Side-chain substitutions in a minibinder against a YHS domain protein

The target today is a protein annotated as containing a YHS domain, and the sequence used may represent just one domain of it.

Target sequence: MSGTTGQRDRQMPGMTIGVMGSAGGDITAEVREQAYRLGEEIARRGLVLLTGACPGIPQESVKGASAHGGLVVGISPALDFAEHVQRYHSPTRGYNAIVYTGSGLMGREIENIRSSDAVVFISGRVGTLGEFAIAYDEGNIIGLLRGSGGITDHLPEIIQKLAKRTRAIVCIDDDPIGLLDQLEKVYRERERPQQLKLLTQHNPDGVEEGNGGQADAVQGQPA

Starting sequence of the 86-residue minibinder: MIIREYPVDNKNLFRNNQKLIMSLVKEFLFLAGEDSPAIDLPVYITNGHVRAEMVSEDGDEDALEELAELLDEAAEVFIEKVKAAN

Predicted starting complex, target first:
């Protein structure tokens, strides 16, 4: 058996980064470049890029990752390949794996979020806001690419107004590289202790939703 | 070219098992990475089965068979985990 070589101490692919943003509309060249750079860096770090297998901003990140040999997974709303291309007109280029959920456009948003270890939002419109609400309510690690426009640039203000307690951690940066630094750091700090606790601790009566709270302090570049 | 298909008898595969699915995909791609320049491994997952297509650029059939056996083992573990979770 020609098992694993130690030539470069190969490692399992790292954390999964979901990338969310508009599937169309007026996407500026600058925003497309930022999405591309994010995908490129995800690949360079040996992380996994995950998207909703849709055109626009997510597909720009796929182009960046694919050009650098990155591992790319798409979460499709379609039941199979035929529906993916014929009904949804969804891209196939650059994906190492495509998961055909059959959940439709909105249902796929939940699977997209739940398949990700951290979720990055870039620009976007109402669909992107919906994905943010799911990620926020589920306590995900969230990255906001500041300066990308769209709903993403308004999310920090919305978070402060929500006054809802959350386990979500929101990282903000105007640079994709810096944003990934923050996301990986938070992921390492959060994952190690939580895995041990989940097996031994729970409230068997459930916990009623609290009266209020705030997301963790907005994380970003030092002032 | 070698194709493997792994049936998964679970109506709610993607609803309940997103992290297991991602773990399987990562493991498949890791295993292929040992022969990455020579083997391309597209993976397609539907509700009900996993399909892996193994293509050797240099035609090394022995490498494809070895990879296929590794994928079979990984898929078996995945299927057992899906059963245990449901």
């Amino acid at each position: 058996m020609s098992g694993t070589t130690g030539q470069r101490d190969r490692q399992m692919p790292g954390m999964t980064i979901g990338v969310m943003g508009s599937a169309g509309g007026d996407i500026t060249a600058e925003v497309r470049e930022q999405a591309y750079r994010l995908g490129e860096e995800i690949a360079r770090r040996g992380l996994v890029l995950l998207t909703g297998a849709c055109p626009g901003i997510p597909q720009e990140s796929v182009k960046g990752a694919s050009a650098h040999g990155g591992l790319v997974v798409g979460i499709s709303p379609a039941l199979d390949f035929a529906e993916h291309v014929q009904r949804y007109h969804s891209p196939t280029r650059g994906y190492n794996a495509i998961v055909y959920t059959g959940s439709g456009l909105m249902g796929r948003e939940i699977e997209n979020i739940r398949s990700s270890d951290a979720v990055v939002f870039i620009s976007g419109r109402v669909g992107t806001l919906g994905e943010f609400a799911i990620a926020y309510d589920e306590g995900n690690i969230i990255g906001l690419l500041r300066g990308s426009g769209g709903i993403t640039d308004h999310l920090p203000e919305i978070i402060q107004k929500l006054a809802k307690r959350t386990r979500a951690i929101v990282c903000i940066d105007d640079d994709p590289i810096g944003l990934l630094d923050q996301l990986e750091k938070v992921y390492r700090e959060r994952e190690r202790p939580q895995q041990l606790k989940l097996l031994t601790q729970h409230n068997p009566d459930g916990v009623e939703e609290g009266n209020g709270g705030q997301a963790d302090a907005v994380q970003g570049q030092p002032a | 070219m070698i194709i493997r298909e792994y049936p998964v008898d679970n109506k709610n595969l993607f609803r309940n098992n997103q992290k297991l699915i991602m773990s399987l995909v990562k493991e498949f791609l890791f295993l292929a990475g040992e022969d990455s320049p020579a083997i391309d491994l597209p993976v397609y997952i539907t509700n009900g089965h996993v399909r892996a297509e193994m293509v050797s650029e240099d035609g090394d059939e022995d490498a494809l068979e070895e990879l296929a056996e590794l994928l079979d083992e990984a898929a078996e573990v995945f299927i057992e985990k899906v059963k245990a979770a449901n």

The site on the target was built around strand residues T16, V48, L50, V73 and A97 to Y100, most of them nonpolar. Around them lay a helix bearing E111, R114 and S115, the following loop with D117, and a loop running from Q11 to M15. The starting binder met this surface mainly with its first helix and second strand. All the structures were computed, and each effect on binding was judged from a model's rating of the predicted interface, with nothing measured. Each variant was made from the best design so far and compared with it.

1. I45L, in the binder's second strand, was expected to reduce affinity sharply. Isoleucine had rested against target V99 while its backbone hydrogen-bonded to target I98 and Y100. Leucine still reached V99, but those bonds disappeared and the binder shifted, also losing the backbone bond from its V43 to target N96 and helix contacts with target A97 and L71. Isoleucine branches at the beta carbon, which favors an extended backbone and may have kept the strands paired. I45 stayed.

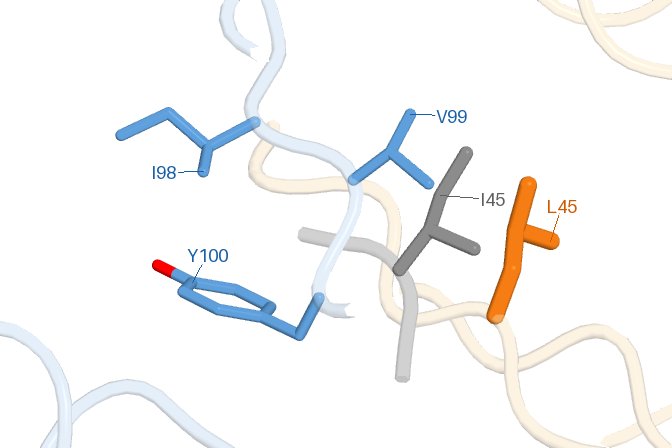
The I45L substitution, with the old side chain in gray, the new one in orange, and target I98, V99 and Y100 in blue. Throughout, dashed lines are the polar contacts of just the one model drawn; only those that persist from model to model count as bonds in the text.

2. F14G+F30E, in a binder loop and the first helix, was expected to be a far weaker binder. F14 had covered target V99 and T101, and F30 had lain along target R10, Q11 and M12. Without them, the binder could not be placed reliably, so there were no new contacts to interpret. Stripping nonpolar surface from both ends of the helix was a plausible cause, though neither substitution could be blamed alone. Both were dropped.

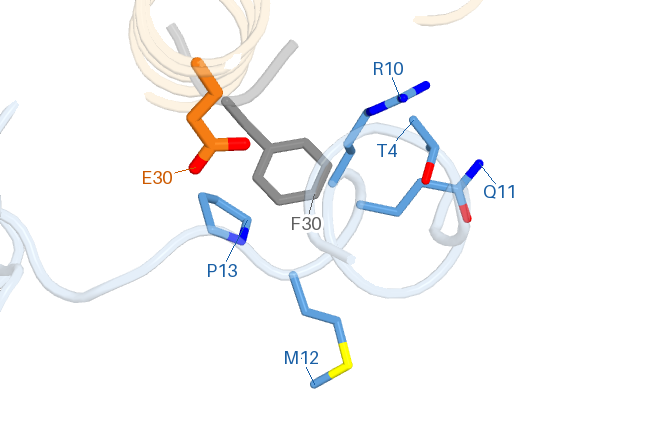
F30E with target T4 and R10 to P13.

3. T46I, in the second strand, was inferior by the score and was set aside. Threonine had leaned on target Y100, whereas isoleucine found no consistent partner, and binder V25 lost touch with target A97. Both side chains are beta-branched, so the trouble probably lay in local fit more than in strand preference.

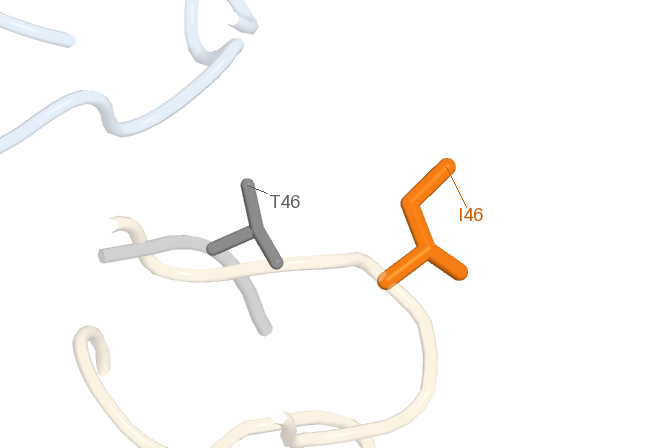
T46I, with the old binder laid onto the new pose and no target residue near enough to draw.

4. With K26Q in the first helix, the design was expected to be a weaker binder. Glutamine preserved lysine's hydrogen bonds to target T16 and the G14 backbone, stayed against P13 and V48, and even reached L71. Being neutral, however, it could not form the salt bridge with target D117, and binder K19 also lost its bond to the target S116 backbone. The positive charge seemed to matter here, and K26 was retained.

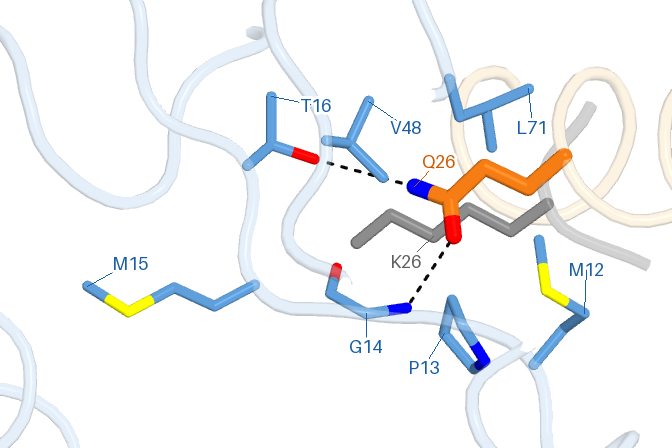
K26Q among target M12 to T16, V48 and L71.

5. V25I+P42K was expected to enhance affinity. On the binder's helix, valine had touched target A97, and the longer isoleucine extended to V73 as well. On the strand, lysine settled against target N96, which proline had only grazed. Binder F30 also gained contact with target P13, and binder Y44 with target I98. Fuller nonpolar packing could have helped, as could freeing a strand from proline's backbone restraint, but the effects were not separated. Both substitutions were carried forward.

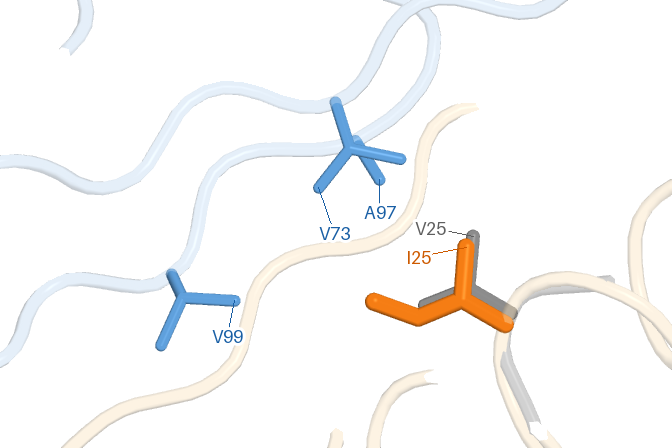
V25I beside target V73, A97 and V99.

6. F30Y, late in the first helix, left predicted affinity essentially unchanged. Tyrosine lay along the same target stretch, R10 to P13, although a backbone hydrogen bond to R10 was lost. Its hydroxyl found no partner and apparently added little, so F30 remained.

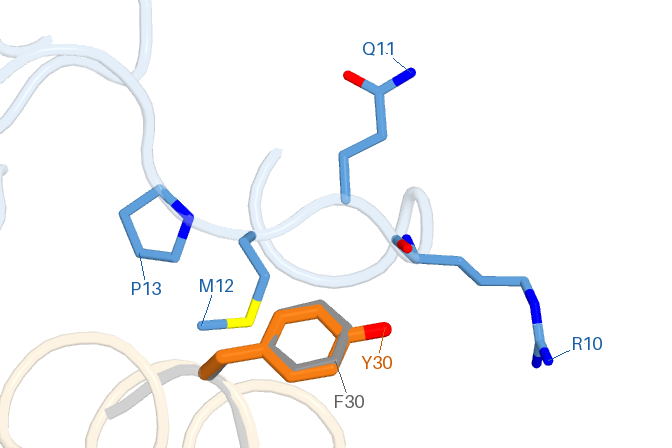
F30Y alongside target R10, Q11, M12 and P13.

7. The D35V variant, altered toward the end of the first helix, was expected to be a stronger binder. Neither aspartate nor valine held a lasting contact with the target. The neighboring binder residue E34 regained a contact with target R10, but that contact came and went across the series, so the interface did not clearly explain the result. V35 joined the best design so far.

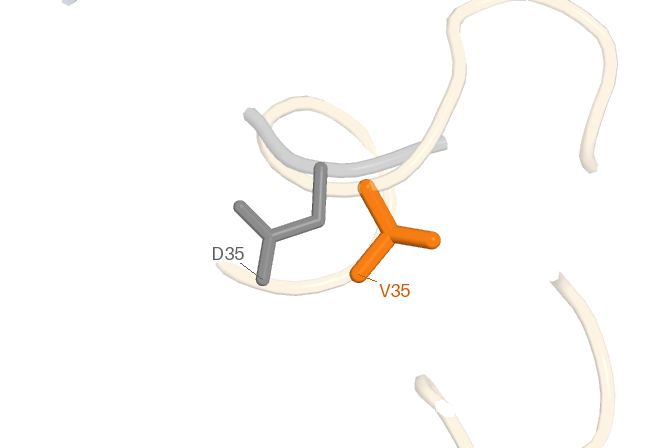
D35V, with no target residue close enough to be shown.

8. F30R was about level by the score and was not adopted. Phenylalanine had contacted target R10, Q11 and M12. Arginine kept only Q11 and brought its positive charge near target R8, while binder E34 let go of target R10. That such changes cost so little suggested a forgiving edge of the interface.

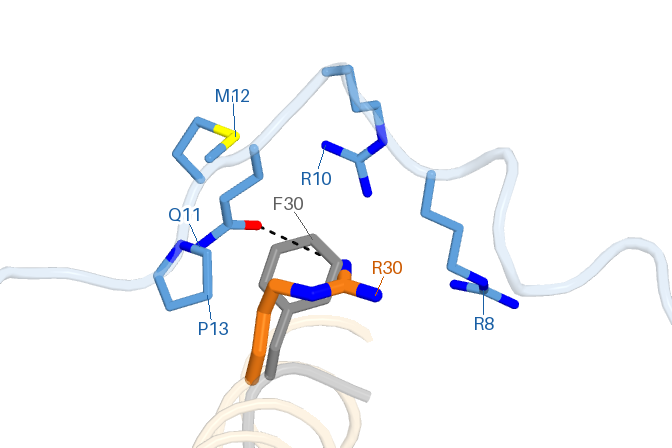
F30R near target R8 and R10 to P13.

9. F14V, in the loop before the binder's first helix, was superior by the score. Valine maintained the contacts with target V99 and T101 and gave up the one with E111, which binder Q18 now picked up again. A compact nonpolar group was apparently enough for this patch, and removing the ring may have made room for glutamine beside the charged glutamate. V14 was carried forward.

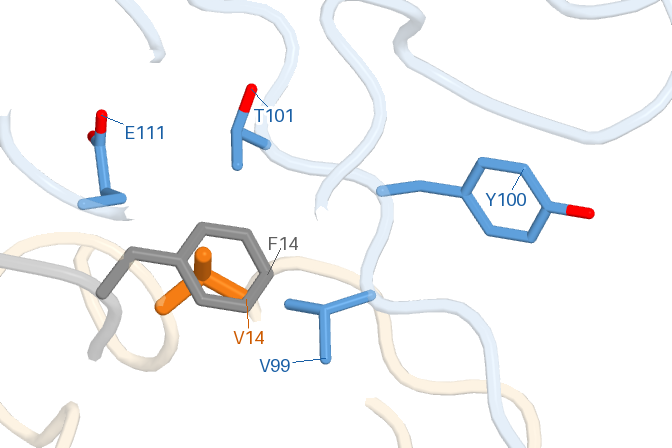
F14V with target V99, Y100, T101 and E111.

10. I25F+Y44F was expected to reduce affinity. On the helix, F25 added target V99 to the existing contacts with V73 and A97. On the strand, F44 lay against target I98 and Y100 just as tyrosine had, but binder V43 lost its contact with target A97. The bulky ring at 25 may have crowded the strand, although a cost from removing the hydroxyl at 44 could not be excluded. Neither substitution was kept.

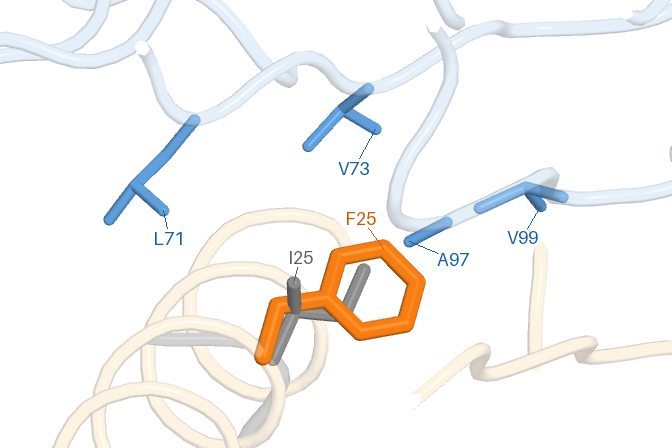
I25F facing target L71, V73, A97 and V99.

11. Q18P made no appreciable difference to expected affinity. Proline held on to target R114 and S115 but lacked glutamine's contact with E111. Proline usually disrupts helices, yet it is often accepted in the first turn, and the place of this residue early in the binder's helix may explain the tolerance. The design kept Q18.

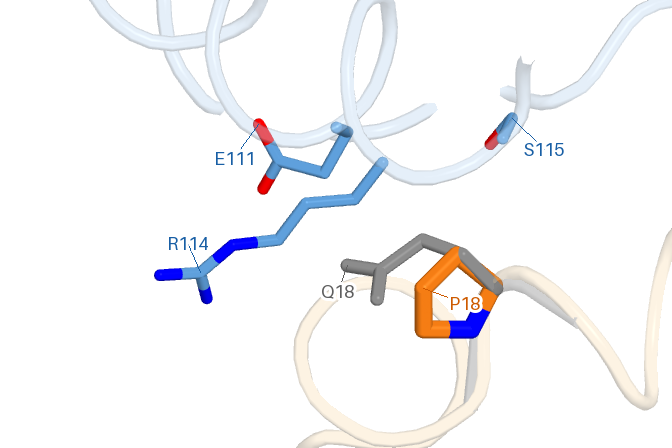
Q18P next to target E111, R114 and S115.

12. V43I+T46L, both in the second strand, was expected to be a comparable binder and was not taken further. Like valine, I43 touched target A97 and made backbone hydrogen bonds with N96 and I98. L46 preserved threonine's contact with target Y100 and also reached D80. Since isoleucine at 46 had lost Y100, keeping that contact may have mattered more than polarity, though the paired substitutions could also have offset each other.

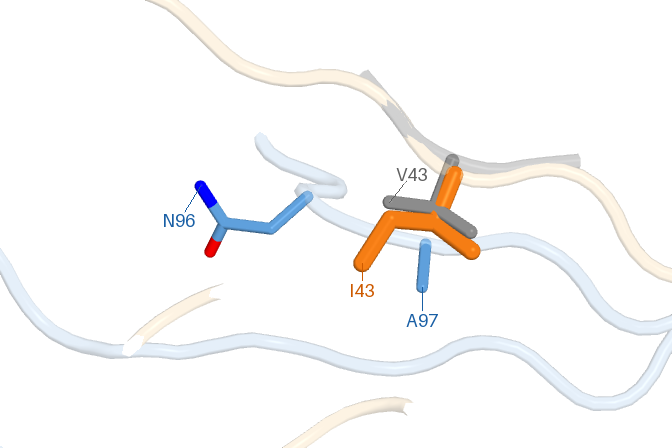
V43I beside target N96 and A97.

13. M22H, in the middle of the first helix, gave what was expected to be a weaker binder. Methionine had nestled among target T16, L50, V73 and S115. Histidine touched only T16, to which it hydrogen-bonded. Nearby, binder Q18 lost target S115, and binder K19 lost its links to target S116 and D117. A rigid, polar ring seemed a poor replacement for a flexible, nonpolar chain in this pocket, and M22 stayed.

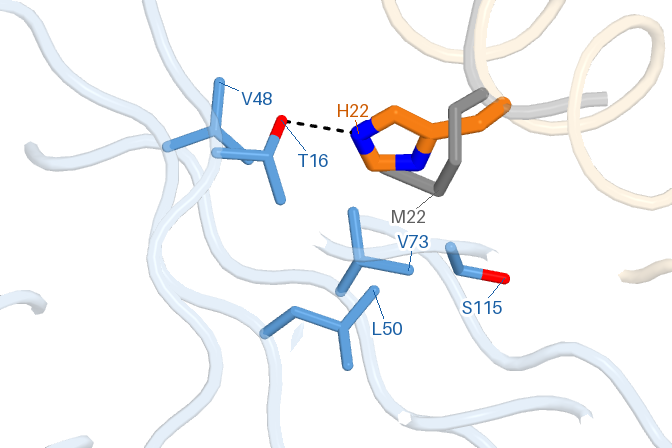
M22H among target T16, V48, L50, V73 and S115.

14. For K19L+L29Q, both on the first helix, predicted affinity was much the same. L19 gave up the salt bridge to target D117 and the hydrogen bond to the S116 backbone, and merely brushed R114. Q29 kept target L71 but lost N96, while binder I25 gained contact with target L71. Unless the other changes compensated, the charge at binder position 19 was more dispensable than that at 26. The pair was not adopted.

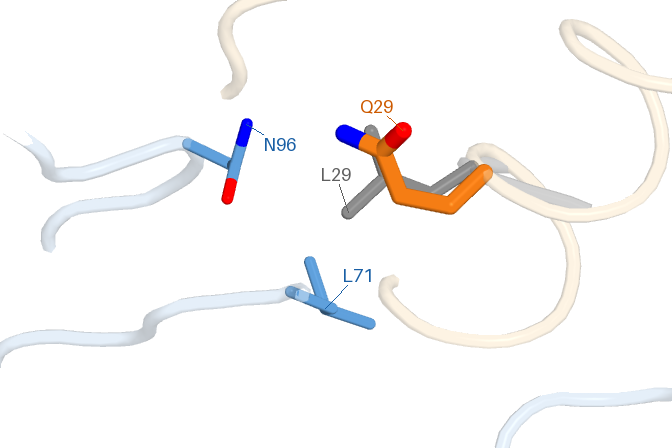
L29Q with target L71 and N96.

15. V14K, back in the binder's loop, was inferior by the score. Valine had sat against target V99 and T101, whereas lysine left V99 and only skimmed T101 and E111, forming no salt bridge. Binder K19 also traded its bond to the target S116 backbone for contact with S115. This patch appeared to prefer nonpolar cover to a long charged chain, so V14 remained.

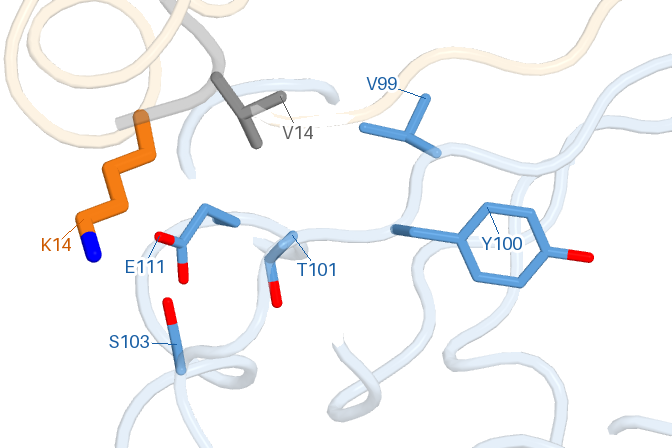
V14K near target V99, Y100, T101, S103 and E111.

16. Y44M, in the second strand, was expected to leave affinity about where it was. Methionine stayed against target Y100 but lost tyrosine's contact with I98. An aromatic ring therefore seemed optional here, but with nothing gained, Y44 was retained.

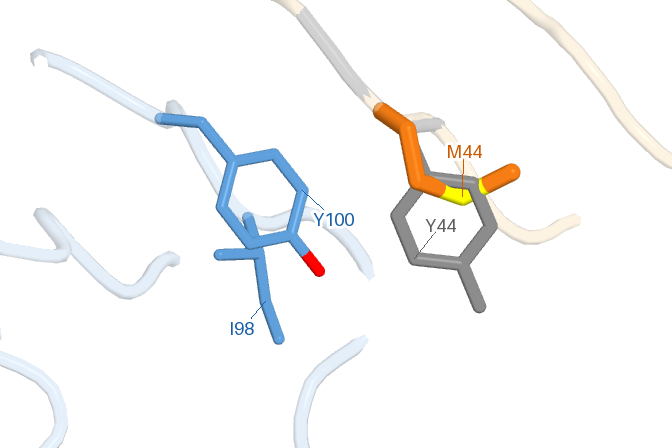
Y44M beside target I98 and Y100.

The best design overall carried F14V+V25I+D35V+P42K. It was expected to be a far stronger binder than the starting design, and its interface was predicted with confidence.

Final sequence: MIIREYPVDNKNLVRNNQKLIMSLIKEFLFLAGEVSPAIDLKVYITNGHVRAEMVSEDGDEDALEELAELLDEAAEVFIEKVKAAN

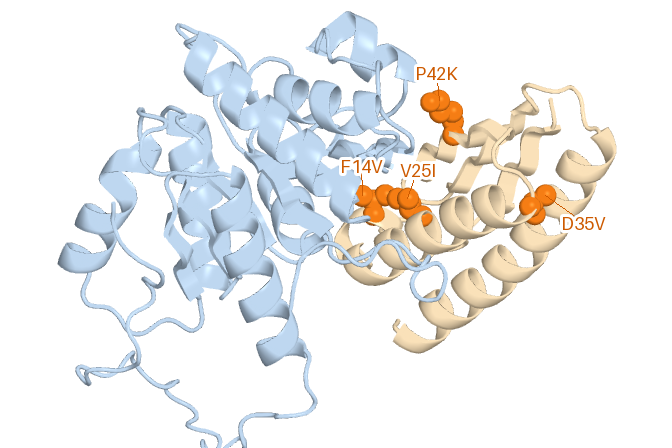
The whole final complex, with the target in pale blue, the binder in pale orange, and side chains that differ from the start as orange spheres.

So what did this target want from a binder? The predictions favored a strand whose backbone, at binder positions 43 and 45, paired with target N96, I98 and Y100. They preferred beta-branched isoleucine at 45 and a residue at 46 able to stay against target Y100. On the binder's helix, they favored flexible, nonpolar methionine at 22 for the pocket by target L50 and V73, and positively charged lysine at 26 facing target D117. At binder position 14, a compact nonpolar side chain did best. Isoleucine at 25 and lysine at 42 were favored as a pair, and valine at 35 was favored without a direct contact.

Binder positions 18, 30 and 44 tolerated the single substitutions tried, and 19, 29 and 43 tolerated changes made in pairs. The predictions argued against leucine at 45, isoleucine at 46, a polar ring at 22, loss of the charge at 26 and lysine at 14. They also disfavored phenylalanines at 25 and 44 together and, much more strongly, the loss of nonpolar side chains from 14 and 30 at once.